User: A glutamate in one of this target's loops is approached by both CDR-H1 and CDR-H3 of my starting antibody Fv. The target is a DUF4176 domain-containing protein from Erysipelotrichales, possibly just one domain of it.

Target: MLKEGTMVYFLMNGYVMSGQIMNVEGNEKEYTFSIEGYSGCEGPHVIYSNQIHYTVFLSQQEAEKYKDNPQMYLAAYC

Starting Fv: VH: DVQLQESGPSLVKPSQTLSLTCSVTGDSIDNYLWSWIRKFPGNRLEYMGYVKSSGSATYNPSLKSRISITRDTSKNQYYLDLNSVTTEDTATYYCANRFGVYWGQGTLVTVSA VL: DIVLTQSPATLSVTPGNSVSLSCRASQSVYVQLHWYQQKSHESPRLLIKYVLFLESGIPSRFSGSGSGTDFTLSINSVETEDFGMYFCQQQYNHLFTFGGGTKLEIK

What holds the two together?

Advisor: Every structure and binding effect here is a computed prediction, not a measurement. Numbering is sequential along each chain; antibody residues are marked VH or VL, and the rest are the target's. That glutamate is E30. VH grips the loop from E25 to E30, while VL covers N50, Q51, Y54 and the tail around Y77. Both reach Y48. Each variant is compared with the incumbent, the best design so far.

User: What happens with VL Q32->A and VL Y50->R?

Advisor: VL Q32 hydrogen-bonds to Q51, while VL Y50 bonds to N50 and Q51 and lies against Y54. The variant ranks far worse. No reliable pose emerges, perhaps because both residues holding Q51 change at once.

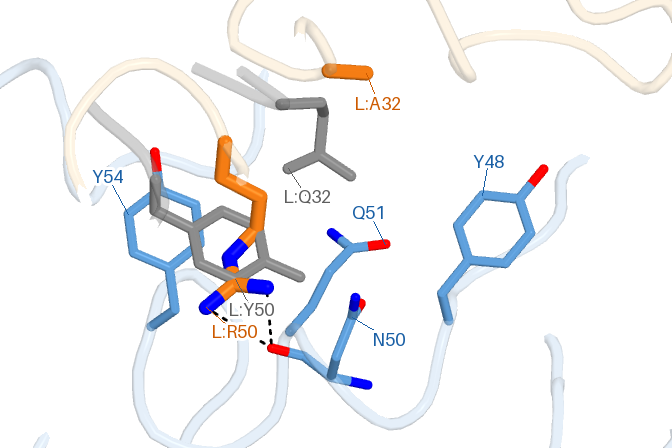
VL Y50->R and VL Q32->A near target N50, Q51 and Y54, with old side chains gray, new ones orange and target residues blue. Dashes in these pictures mark polar contacts in a single prediction; the text follows the consensus of the predictions, so the two can differ.

User: And VH F99->M with VL F96->W?

Advisor: Both phenylalanines touch Y48, and VH F99 also meets E30 and N50. The pair comes out behind in the prediction. The replacements keep the same partners and CDR-H1 rearranges its bonds, leaving no clear cause.

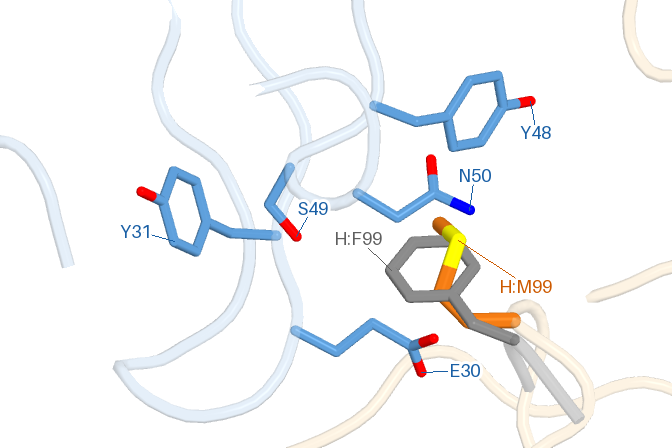
VH F99->M beside target E30, Y48 and N50.

User: How about VH N31->E and VH L33->F?

Advisor: VH N31 makes a backbone bond with K29, and VH L33 rests on N27 and E30. These substitutions are predicted to boost binding, making a new incumbent. VH E31 bonds to the backbone of E28, K29 and E30, while VH F33 spreads over G26, E30, Y31, T32 and Y48. Fuller backbone pairing and a broader nonpolar surface may both help.

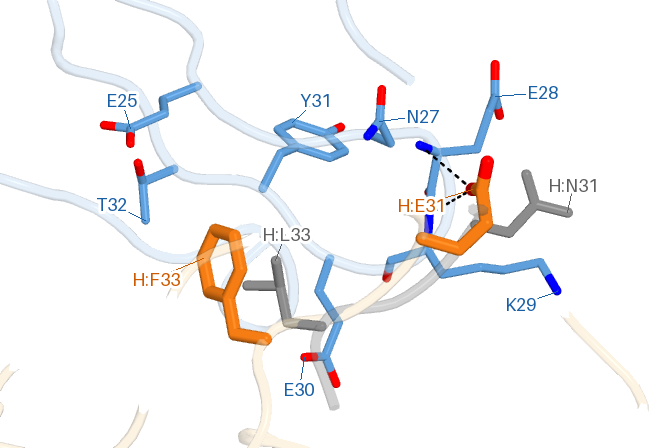
VH L33->F and VH N31->E along the target stretch from N27 to T32.

User: What of VH N97->Y, VL Y50->L and VL Q91->F?

Advisor: VH N97 hydrogen-bonds to E30, and both VL residues bond to N50. This variant ranks worse. The pose shifts: VH Y97 finds no steady partner, VL L50 keeps only packing, and VL F91 moves to Y48. Losing those polar bonds is a plausible cost.

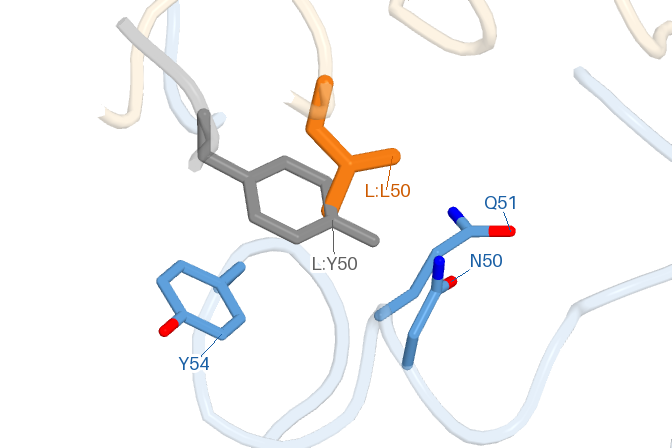
VL Y50->L against target N50, Q51 and Y54.

User: Suppose we take VH Y32->Q and VH F33->H?

Advisor: VH Y32 bonds to K29 and covers K29 and E30, next to the broad patch under VH F33. The change is predicted to diminish binding. VH Q32 only touches K29, and VH H33 bonds to N27 and E30 but leaves Y31, T32 and Y48. The new bonds apparently cannot replace the large rings' coverage.

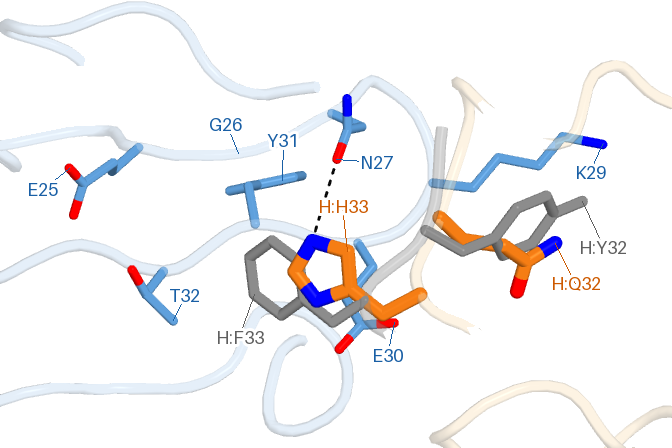
VH F33->H and VH Y32->Q near target N27, K29 and E30.

User: How do VH K52->R, VH S54->R and VH F99->N fare?

Advisor: VH K52 forms a salt bridge with E25, VH S54 hydrogen-bonds to it, and VH F99 lies among E30, Y48, S49 and N50. The trio comes out ahead in the prediction and becomes the incumbent. VH R54 takes over the salt bridge, VH R52 settles on Y48, and VH N99 bonds to E30 and N50. An amide probably suits those polar neighbours, though the credit cannot be divided.

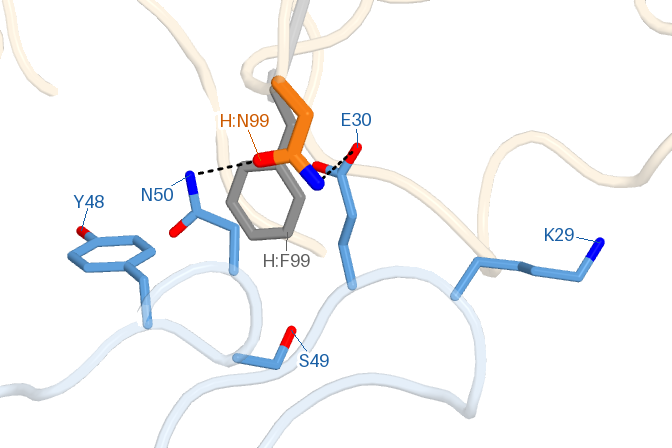
VH F99->N among target E30, Y48 and N50.

User: What about VH R54->S, VL V31->F and VL H94->Y?

Advisor: VH R54 pairs with E25, VL V31 touches Q71 and M72, and VL H94 rests on Y77 while bonding to the C78 backbone. The result ranks far worse. VH S54 keeps a hydrogen bond to E25, VL F31 additionally reaches T55 and L74, and VL Y94 has no steady contact. The bulkier VL 31 may disturb the fit, but it is not tested alone.

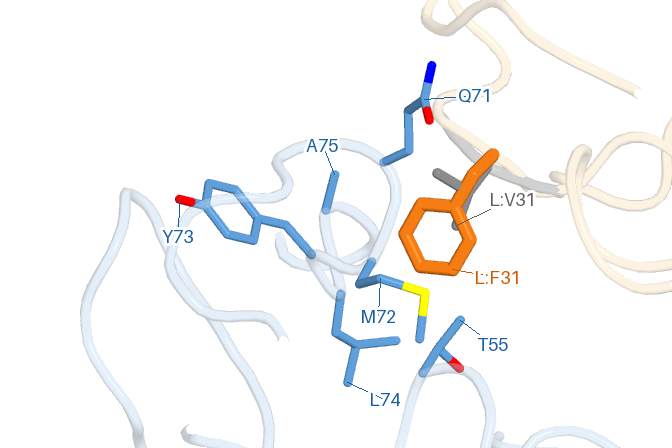
VL V31->F near target T55, Q71, M72 and L74, with the old binder overlaid on the new pose.

User: And VH R54->T, VH N97->I and VL Y30->R?

Advisor: The original residues hold E25 by a salt bridge, E30 by a hydrogen bond, and Q71 and L74 by packing, respectively. This set falls far behind in the prediction. Its pose is too uncertain to read, although isoleucine cannot donate the side-chain bond that E30 had.

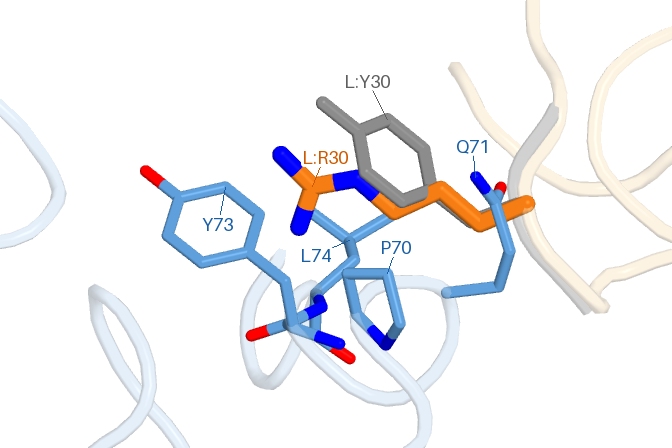
VL Y30->R near target Q71 and L74, with the variant overlaid on the earlier pose.

User: Within VL alone, what do VL Y30->H, VL Y92->M and VL H94->F do?

Advisor: Both tyrosines touch L74, VL Y30 also meets Q71, and VL H94 holds Y77 and C78. Together they are predicted to diminish binding. VL H30 moves to Y73, VL M92 only grazes Y77, and VL F94 packs without the C78 bond. A looser hold on the tail may be responsible.

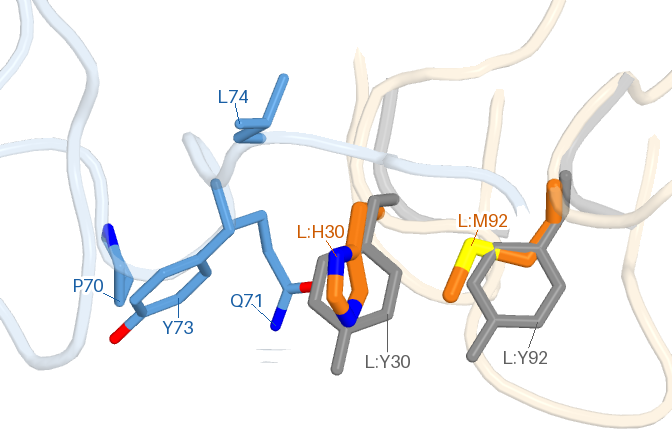
VL Y30->H and VL Y92->M near target Q71, Y73 and L74.

User: How about VH F33->Y, VH R98->W and VL Q91->L?

Advisor: VH F33 covers E30 through T32 and shares Y48 with VH R98, while VL Q91 has a backbone bond to Y77. The variant ranks far worse. No dependable pose is found; crowding by two larger side chains near Y48 is one possibility.

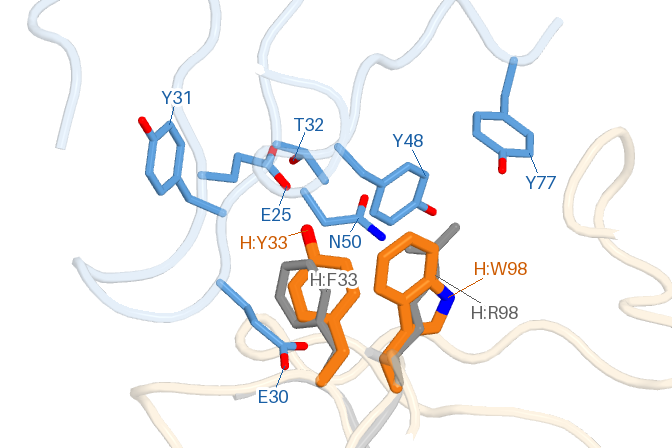
VH F33->Y and VH R98->W around target E30, T32 and Y48, with the variant overlaid on the earlier pose.

User: What follows from VH T58->I and VH R98->A?

Advisor: VH T58 has no steady target contact, and VH R98 lies against Y48. The pair is predicted to diminish binding sharply. VH I58 still has no partner, and VH A98 merely brushes E30. Losing arginine's long side chain is the likelier cause, though an indirect effect of VH I58 remains possible.

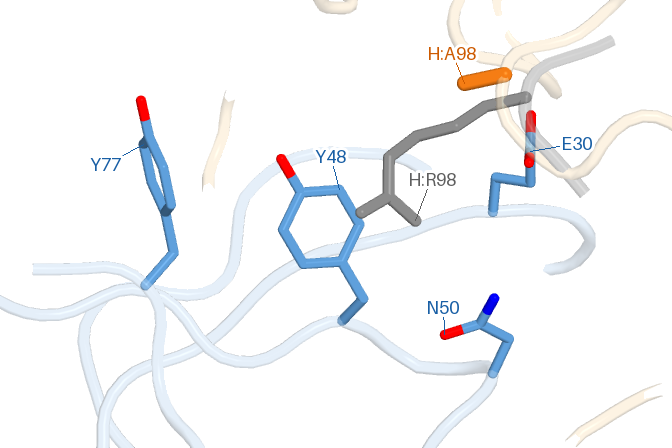
VH R98->A near target E30, Y48 and Y77.

User: And VL Y30->R with VL Y92->W?

Advisor: These tyrosines share L74, and VL Y30 also touches Q71. They come out behind in the prediction when replaced this way. VL R30 keeps Q71 and bonds to the L74 backbone, and VL W92 meets A75. The bond from VL Y50 to N50 disappears, which may outweigh those gains.

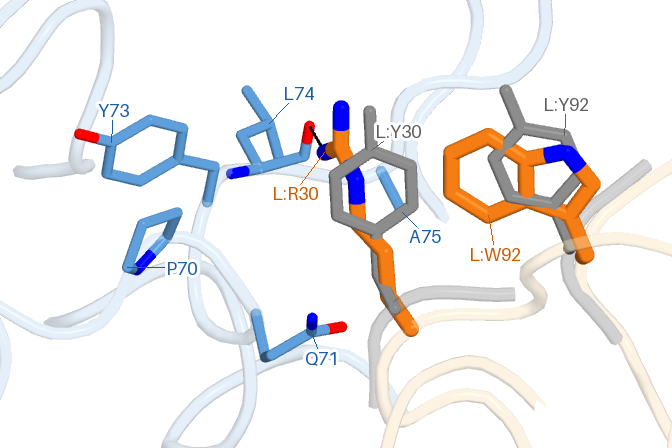
VL Y30->R and VL Y92->W beside target Q71, L74 and A75.

User: What about VH V101->E with VL H94->Y?

Advisor: VH V101 has no steady partner, while VL H94 contacts Y77 and C78. This variant ranks better and is the new incumbent. VL Y94 rests on Y77, which also gains VL F96 packing and a hydrogen bond from VH R98. Enclosing Y77 may explain the gain, since VH E101 sits near the like-charged E30 and offers no obvious benefit. VL H94->Y also appeared in a much poorer variant, so context seems to matter.

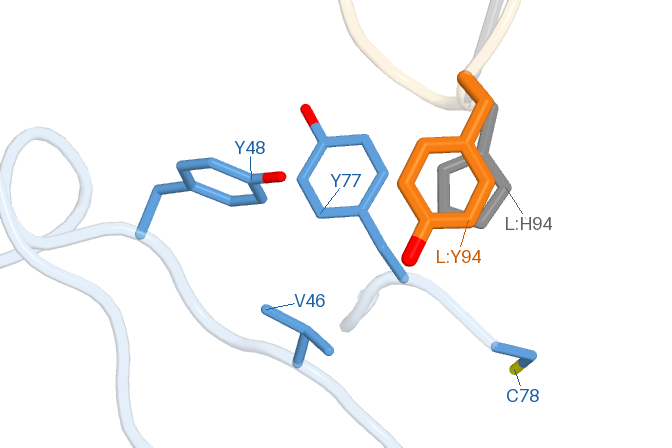
VL H94->Y near target Y48, Y77 and C78.

User: How do VL Y30->E, VL Q91->T and VL Y94->R compare?

Advisor: VL Y30 touches Q71 and Y73, and the other two hold Y77. The prediction puts this set far behind. VL E30 shifts to A75, while VL T91, VL R94 and the unchanged VL F96 all lose Y77. Uncovering that ring probably contributes.

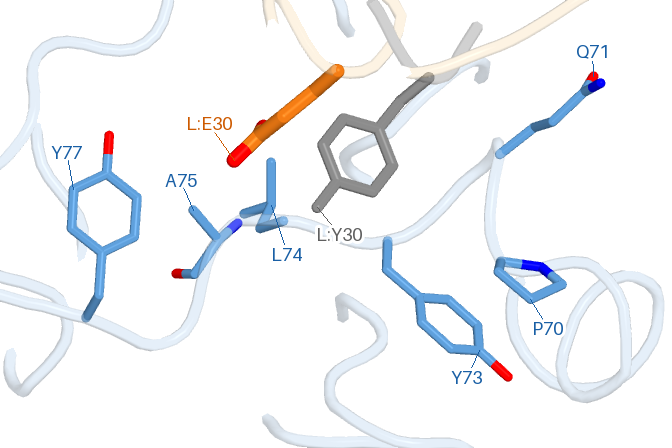
VL Y30->E near target Q71, Y73 and A75.

User: And VH F33->K with VL Q32->D?

Advisor: VH F33 spans E30, Y31, T32 and Y48, whereas VL Q32 only skims Q51, T55 and Y77. These substitutions are predicted to diminish binding greatly. The Fv docks differently, with VH K33 at E42 and VL D32 bonded to Y54. Losing the ring may unseat the original pose.

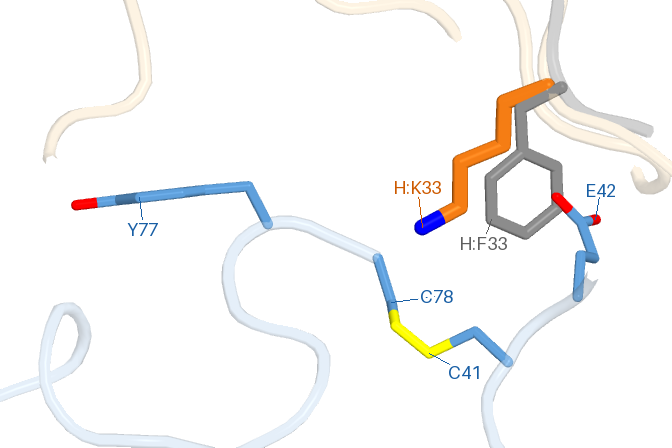
VH F33->K near target C41 and E42, with the old binder overlaid on the new pose.

User: Which design is best overall?

Advisor: It carries VH N31->E, VH L33->F, VH K52->R, VH S54->R, VH F99->N, VH V101->E and VL H94->Y. It ranks far better than the start, with a confidently predicted interface.

Final Fv: VH: DVQLQESGPSLVKPSQTLSLTCSVTGDSIDEYFWSWIRKFPGNRLEYMGYVRSRGSATYNPSLKSRISITRDTSKNQYYLDLNSVTTEDTATYYCANRNGEYWGQGTLVTVSA VL: DIVLTQSPATLSVTPGNSVSLSCRASQSVYVQLHWYQQKSHESPRLLIKYVLFLESGIPSRFSGSGSGTDFTLSINSVETEDFGMYFCQQQYNYLFTFGGGTKLEIK

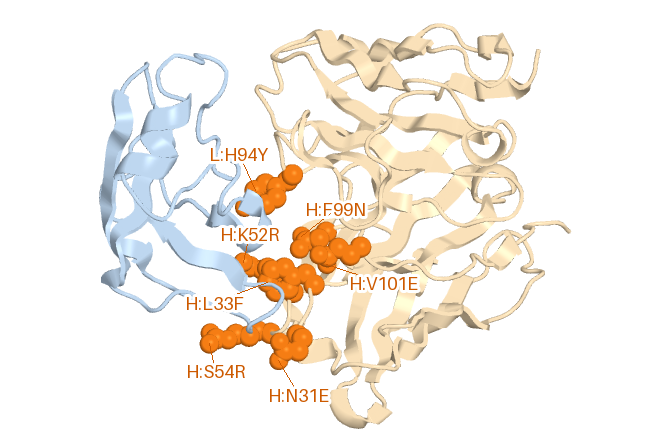
The final complex, with the target pale blue, the binder pale orange and side chains that differ from the start as orange spheres.

User: So what does this target want?

Advisor: The predictions favor wrapping the K29 and E30 loop with VH E31, the rings of VH Y32 and VH F33, and a hydrogen-bond donor at VH 97. Y48 is covered by VH F33, VH Y50 and arginines at VH 52 and VH 98, while VH R54 meets E25. N50 suits polar partners, namely VH N99 and VL Y50. In the tail, the predictions favor tyrosines at VL 30 and VL 92, with VL Y94, VL F96 and VH R98 around Y77.

They disfavor polar replacements for VH F33, nonpolar ones for VH N97, and giving up VH R98 or VL Y50. Since every substitution came with others, these preferences are inferred from combinations.